User: The target is the RNA chaperone Hfq from Thermoactinomycetaceae: MDNIQENFLTQLVERNMPVTLFLVNGFQYRGVIRDFDKFTISIEAEGNQFLIFKKMVSTIQTQSPVIAM
The starting binder is this nanobody: QVQLQESGGGLVQPGGSLRLSCAASGFRFRLRIMSWVRQAPGEGREWVSGIRRFDGDTDYADSVKGRFTIARDNVKNTLYLLMDSLKSDDTAVYYCAKIQYGDRYTLSDELVSWGQGTQVTVSS

A model of the two together, with the target as the first chain:
């Protein structure tokens, strides 16, 4: 059974789609997700690279629809 | 841009073994669900096996369970199908498939990218 989260993240990585990551602590990161694994997301924002632990992520907002097909 | 190249097919006797390979490029291989699908002459495509992204879970069609093993090498971007105890019913063209959306069982042409296929023929 495919994982909705991982399918969504794969599309974001391959399409270089800009996102806003909203963290549960209130911080936001605006940038491009470059990679991910089971526990983490790598995002490039404002010329810096950040490793974000998935457990800290509340919402991933895209600028346009991510179609699952 | 997506390229899937199958190899390793051939003629083998019943009870024999083959290892199929699929070289992948043009996409983030380790992030994609991959599968093997086969098509016998005059028949539709039949799902054989699938493997989730990373080194994820595998599954097999009932007709091949215990005889076939799917594996992936995320460093070499290569998908494998190890086929043991081959039977005449296994004769088919075997395709490597990259799942665009859906799960490891997905067969729809609009949701899957296919390779060119490699012929496996099992006959005495």
């Amino acid at each position: 059974m495919d994982n909705i989260q991982e399918n969504f993240l794969t599309q974001l990585v391959e399409r270089n789609m800009p996102v806003t990551l909203f963290l549960v602590n209130g911080f936001q990161y605006r940038g491009v997700i470059r990679d991910f694994d089971k526990f983490t997301i790598s995002i490039e924002a404002e010329g810096n690279q950040f490793l974000i632990f998935k457990k800290m992520v509340s919402t991933i907002q895209t600028q346009s629809p991510v179609i699952a097909m | 841009q997506v390229q899937l190249q199958e190899s390793g097919g051939g003629l083998v006797q019943p009870g024999g073994s083959l290892r199929l390979s699929c070289a992948a490029s043009g996409f983030r291989f380790r992030l994609r669900i991959m599968s093997w699908v086969r098509q016998a002459p005059g028949e539709g495509r039949e799902w054989v096996s699938g493997i989730r992204r990373f080194d994820g879970d595998t599954d097999y069609a009932d007709s091949v369970k215990g005889r076939f093993t799917i594996a992936r090498d995320n460093v070499k971007n290569t998908l494998y199908l190890l086929m043991d105890s081959l039977k005449s019913d296994d004769t088919a063209v075997y395709y490597c498939a990259k799942i665009q959306y859906g799960d490891r069982y997905t067969l729809s042409d609009e949701l899957v990218s296919w390779g060119q296929g490699t012929q496996v023929t099992v006959s005495s």
How does it sit on the target?

Reply: All structures and changes in binding here come from computation, not measurement. Numbering runs sequentially along each chain, without an antibody scheme.

In the binder's CDR1, R28 and R30 form salt bridges with target D35, R32 pairs with target E14, and L31 rests against target T10, V13 and F36. In CDR2, R53 pairs with target D2 and E6, while F54 lies on target F36 and D37. Binder I33 and CDR3's D103 both touch target D2.

User: What does the substitution D103E do to the binder?

Reply: Predicted binding is about the same, so the start remains the baseline, the best design so far. The aspartate lies against target M1 and D2, and the longer glutamate hydrogen-bonds to their backbone. Bonds to a potentially flexible chain end may be worth little.

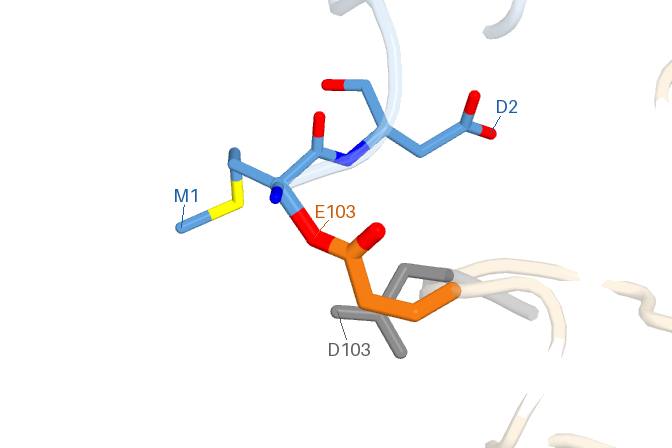
D103E is shown with the old side chain in gray, the new one in orange, and target M1 and D2 in blue. In every panel, a dashed line is a polar contact in that particular model; the text counts only contacts that most of the models share.

User: What about Q100N with R104P?

Reply: The model sees no real change, and neither is kept. Both lie in CDR3, where position 100 only grazes target N7 and Q11 with either amide, and position 104 has no lasting contact. Binder D103 gains a hydrogen bond to target D2's backbone, without evident benefit.

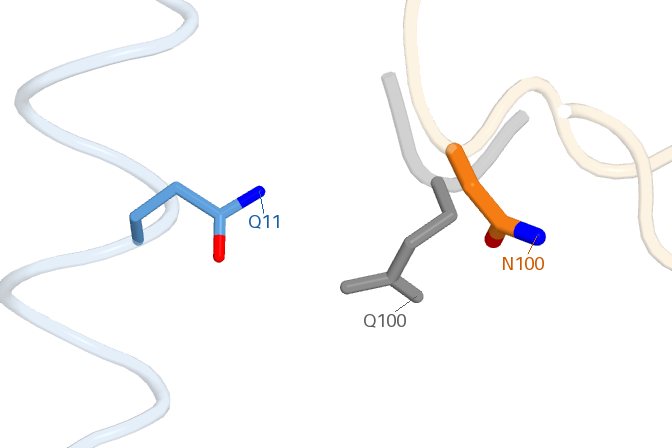
Q100N is shown beside target Q11.

User: And R32K?

Reply: It is predicted to weaken binding. The arginine lies on T10 and pairs with E14 in the target's helix, whereas the lysine variant cannot be placed reliably. Keeping the positive charge is apparently not enough to preserve the fit.

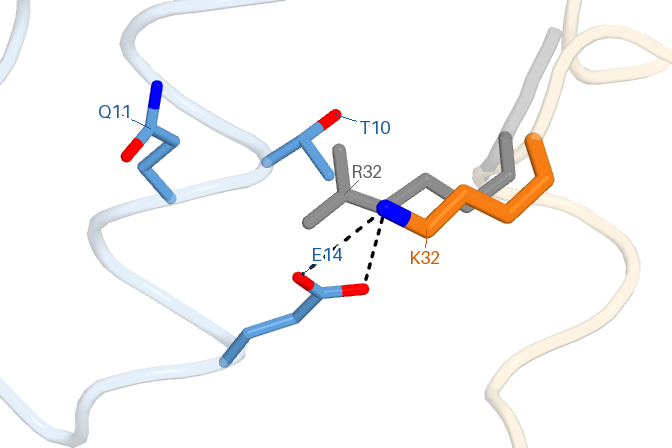
R32K appears with target T10, Q11 and E14.

User: How does Y101W fare?

Reply: This step is a predicted gain and becomes the baseline. The CDR3 tyrosine only skims target N7, I67 and M69, but tryptophan settles against target I4, N7, F8, Q11 and I67. Its larger ring probably covers this partly hydrophobic patch between helix and loop more fully.

Elsewhere, binder R52 gains a salt bridge to target D2, and binder G102 a backbone hydrogen bond to target N7. Binder R30 loses its bond to target F36's backbone.

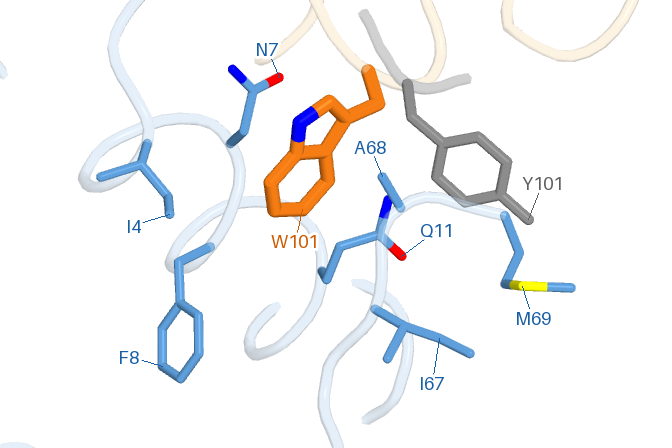
Y101W is shown among target I4, N7, F8, Q11, I67, A68 and M69.

User: What happens with R28H and D103K?

Reply: The variant is much less likely to bind, by the model, and has no dependable pose. In the baseline, R28 contacts target E14, R34 and D35, while D103 touches target D2. Histidine, shorter and mostly neutral, would struggle to keep the salt bridge to target D35, though either substitution could be responsible.

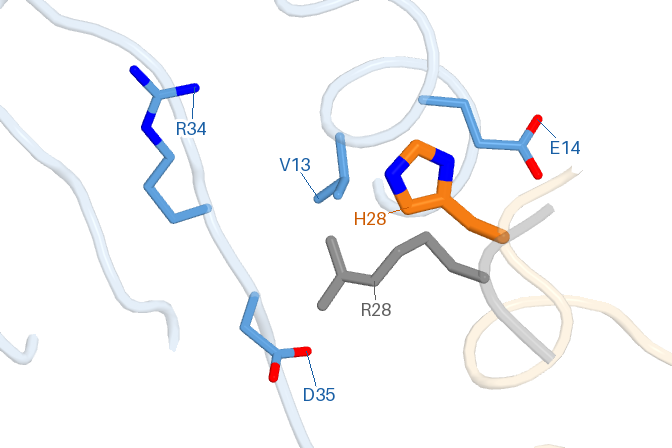
R28H appears with target V13, E14, R34 and D35.

User: And R104L with E110R?

Reply: Together they are expected to help, and both join the baseline. The contacts do not explain why: position 104 just brushes target D2 before and after, and position 110, also in CDR3, holds no stable contact in either design.

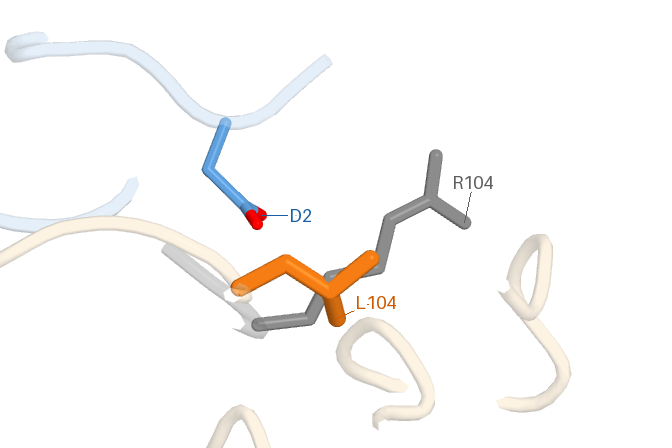
R104L is shown near target D2.

User: What about R28I with G102H?

Reply: That is a large predicted loss, with no reliable placement. Isoleucine cannot replace binder R28's salt bridge to target D35. Histidine may also crowd the spot where binder G102's backbone bonds to target N7, but this step cannot separate the two effects.

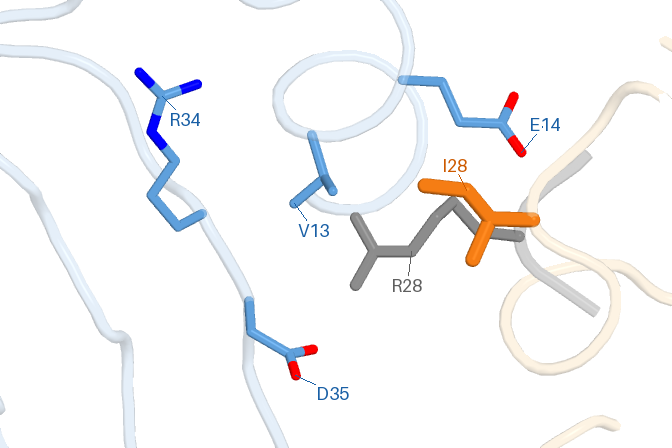
R28I is shown with target V13, E14, R34 and D35.

User: How does R32K do on the current baseline?

Reply: It is predicted to diminish binding sharply. Arginine again contacts target T10 and E14, and the lysine variant again lacks a trustworthy pose. The substitutions adopted in CDR3 do not make lysine acceptable here.

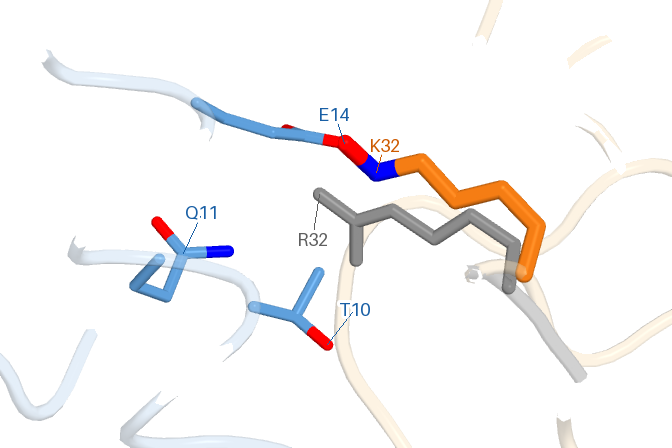
R32K is drawn beside target T10, Q11 and E14.

User: What do R30L and R52Y do together?

Reply: They are expected to hurt badly, and the model cannot settle on a pose. Two salt bridges are removed at once, from binder R30 to target D35 and from binder R52 to target D2. Uncharged replacements plausibly suit these acidic sites less well, although each one's share is unknown.

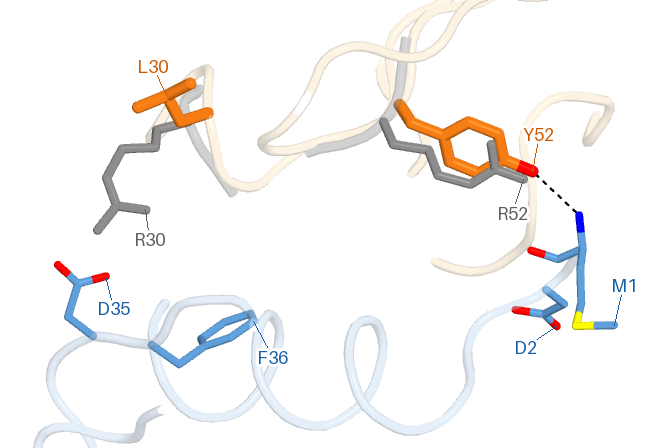
R52Y and R30L appear with target M1, D2, D35 and F36.

User: And G102A?

Reply: Predicted binding falls steeply. The glycine's backbone hydrogen-bonds to target N7, and adding just a methyl group leaves the binder without a convincing placement. There may be no room for a side chain, or CDR3 may need a backbone shape that favors glycine. Either would also fit the earlier step containing G102H.

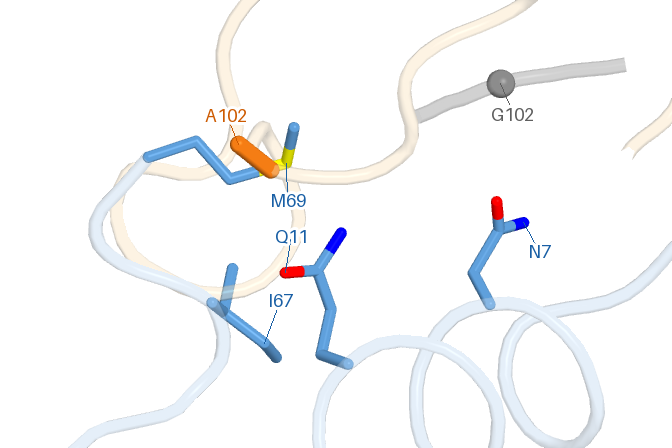
The G102A variant is laid onto the earlier design's pose, with target N7, Q11, I67 and M69.

User: What does L31H do?

Reply: It makes the design less likely to bind, by the model. Histidine keeps the backbone bond to target T10 and the contact with target F36, and adds a hydrogen bond to target D35. However, it loses leucine's packing against target T10 and V13, even though binder R28 now touches that valine. Nonpolar fit seems to matter more here than an extra polar bond.

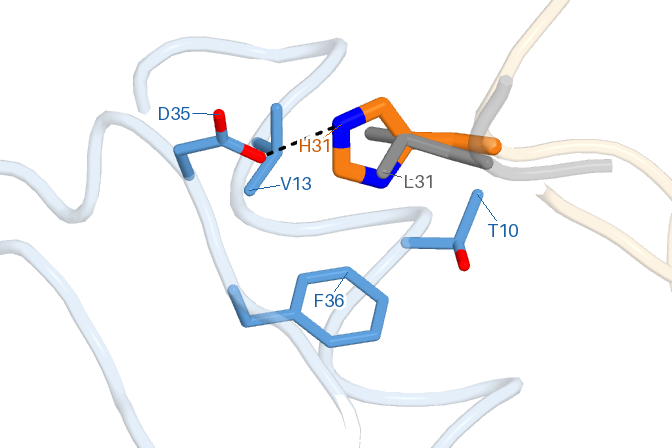
L31H is shown among target T10, V13, D35 and F36.

User: How about R52K with L104Y?

Reply: The pair is predicted to weaken binding. Binder position 52 trades its salt bridge with target D2 for a hydrogen bond to target M1's backbone, and position 104 loses its faint contact. Binder D103 gains contacts with target M1 and D2, but the bonds from binder R53 to target T10 and binder G102 to target N7 disappear. This suggests a looser hold on the helix.

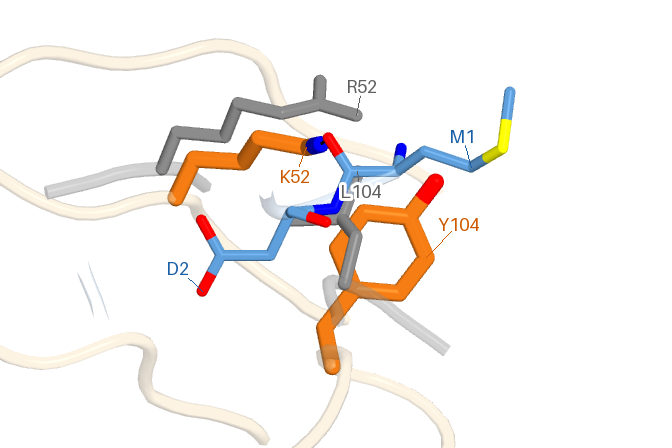
R52K and L104Y appear beside target M1 and D2.

User: And R28T?

Reply: This is a predicted loss. Threonine keeps the backbone bond and packing at target E14, and adds another hydrogen bond there, but the salt bridge to target D35 is gone. Arginine's reach and charge probably let it span the target's helix and strand.

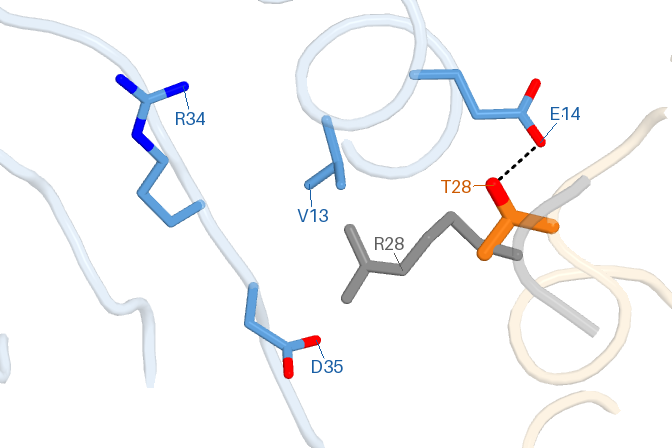
R28T is drawn with target V13, E14, R34 and D35.

User: What does R52K do alone?

Reply: Predicted binding is essentially unchanged, and the baseline keeps its arginine. Lysine makes no persistent contact, so the salt bridge to target D2 appears dispensable. The loss from R52K with L104Y therefore points to the tyrosine or to the combination.

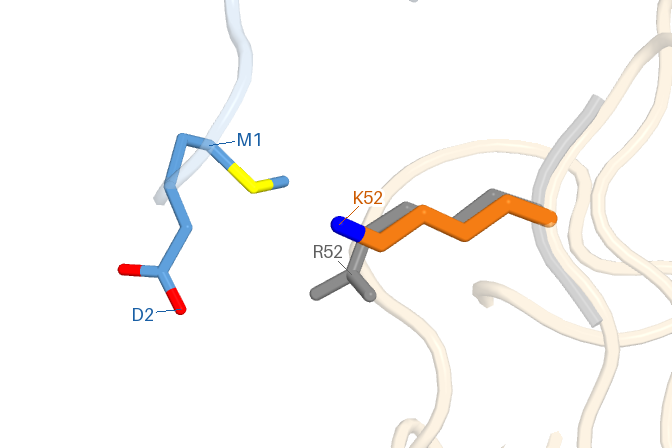
R52K is shown near target M1 and D2.

User: What about R32N?

Reply: It is predicted to boost binding greatly and enters the baseline. Asparagine gives up arginine's packing on target T10 and replaces the salt bridge to target E14 with a hydrogen bond. Binder K98 now pairs with that glutamate, and binder R28 gains contact with target V13. A short, neutral side chain may let binder K98 approach, whereas arginine or lysine could crowd or repel it.

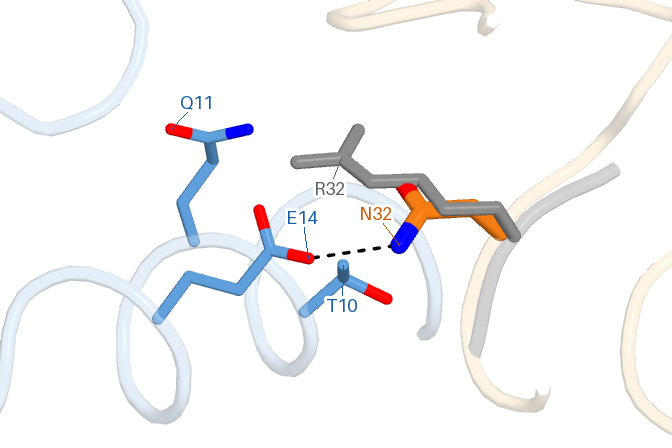
R32N appears with target T10, Q11 and E14.

User: How do R52V and W101L fare?

Reply: They bring a large predicted loss. Valine loses the contact with target D2. Where tryptophan lies against target N7, F8, Q11, V66 and I67, leucine merely grazes target I67 and A68. Binder R30 regains its bond to target F36's backbone, but that does not compensate. Since R52K was tolerated, the missing ring is the likelier cause, though this step does not isolate it.

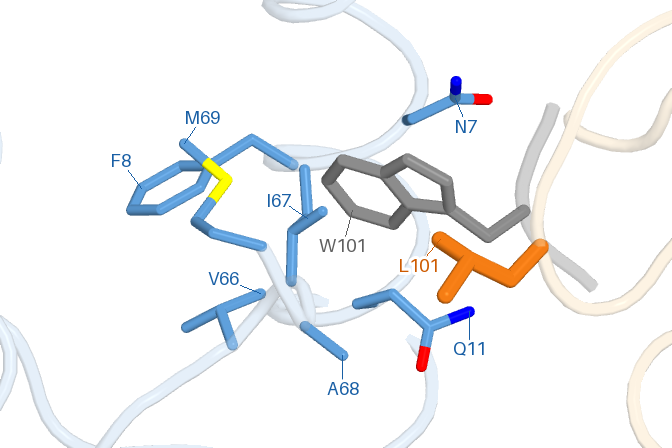
W101L is shown among target N7, F8, Q11, V66, I67, A68 and M69.

User: And R28T with W101F?

Reply: By the model, this variant is far less likely to bind. Threonine only skims target V13 and E14, losing arginine's bonds to target E14, R34 and D35. Phenylalanine keeps target N7, Q11 and I67 and adds M69, but no longer reaches F8 or V66. R28T alone was already unfavorable on an earlier baseline, so the smaller ring's share is uncertain.

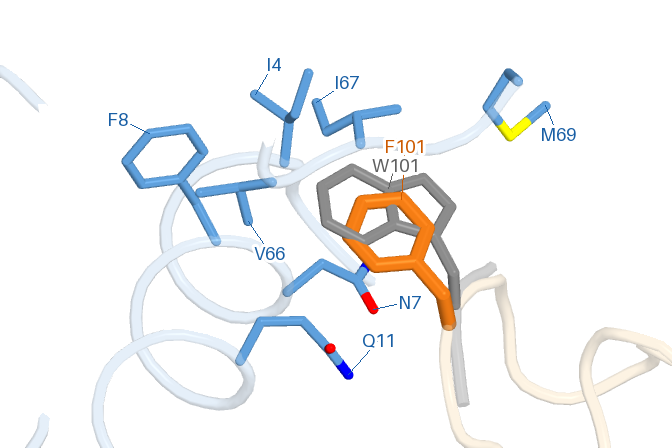
W101F appears with target I4, N7, F8, Q11, V66, I67 and M69.

User: What does R53I do?

Reply: It is expected to hurt severely, and no credible pose emerges. This CDR2 arginine forms a salt bridge with target E6 and hydrogen-bonds to target N7 and T10. Isoleucine can do neither, which probably leaves this polar stretch of helix without a suitable partner.

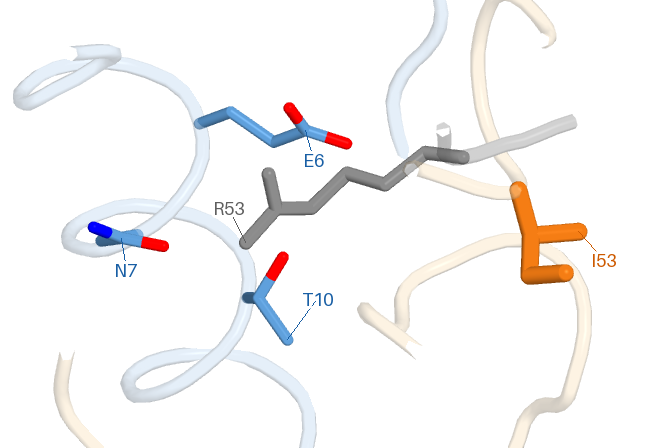
R53I is drawn beside target E6, N7 and T10.

User: And L31T with F54Y?

Reply: The pair is predicted to weaken binding greatly, leaving the binder's placement unresolved. Binder L31 covers target V13 and F36, while binder F54 covers target F36 and D37. Both substitutions bring a hydroxyl toward a largely nonpolar patch, which may be costly, but neither can be singled out.

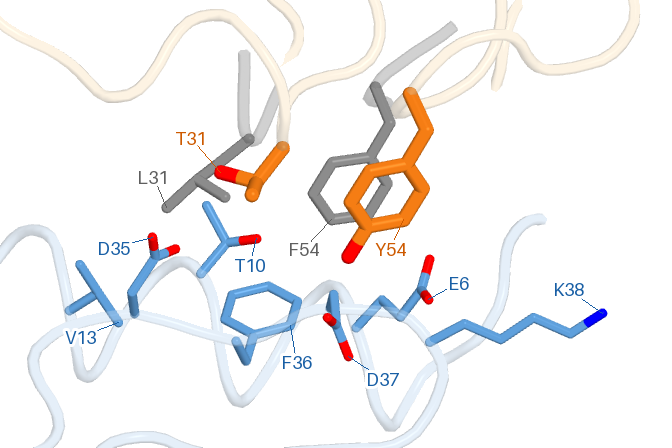
L31T and F54Y appear with target E6, T10, V13, D35, F36, D37 and K38.

User: Which design is best overall?

Reply: The one carrying R32N, Y101W, R104L and E110R is predicted to bind far better than the start, with moderate confidence in its modelled interface. In this complex, binder R110 also hydrogen-bonds to target M69's backbone, and binder Q100's backbone bonds to target Q11.

Its sequence is: QVQLQESGGGLVQPGGSLRLSCAASGFRFRLNIMSWVRQAPGEGREWVSGIRRFDGDTDYADSVKGRFTIARDNVKNTLYLLMDSLKSDDTAVYYCAKIQWGDLYTLSDRLVSWGQGTQVTVSS

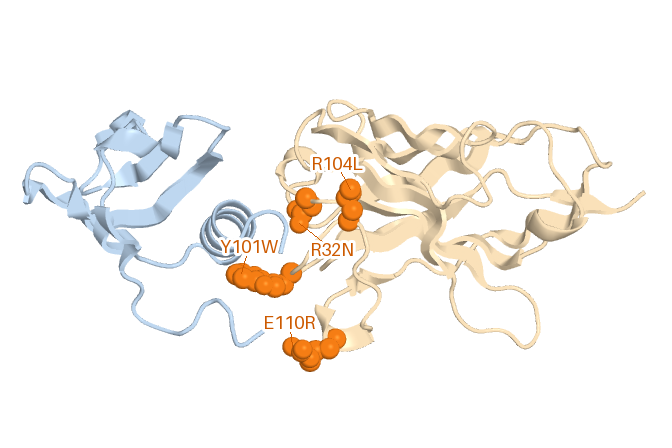
The whole final complex shows the target in pale blue and the binder in pale orange, with side chains that differ from the start as orange spheres.

User: So what does this target want from a binder?

Reply: The predictions favor long, positive side chains at particular acidic sites: binder R28 facing target D35, and binder R53 facing target E6. They favor nonpolar leucine at binder position 31 against target V13 and F36, and a broad tryptophan ring at 101 between the target's helix and C-terminal loop, followed by glycine at 102. Near target E14, they prefer a short, neutral asparagine at binder position 32, with binder K98 supplying the charge.

Binder R30 and F54 are sensible to keep, though they were changed only in paired steps, while binder R52's salt bridge seems optional. In the binder, the predictions argue against shorter, neutral residues at 28 or 53, polar ones at 31, lysine at 32, a smaller side chain at 101, and added bulk at 102.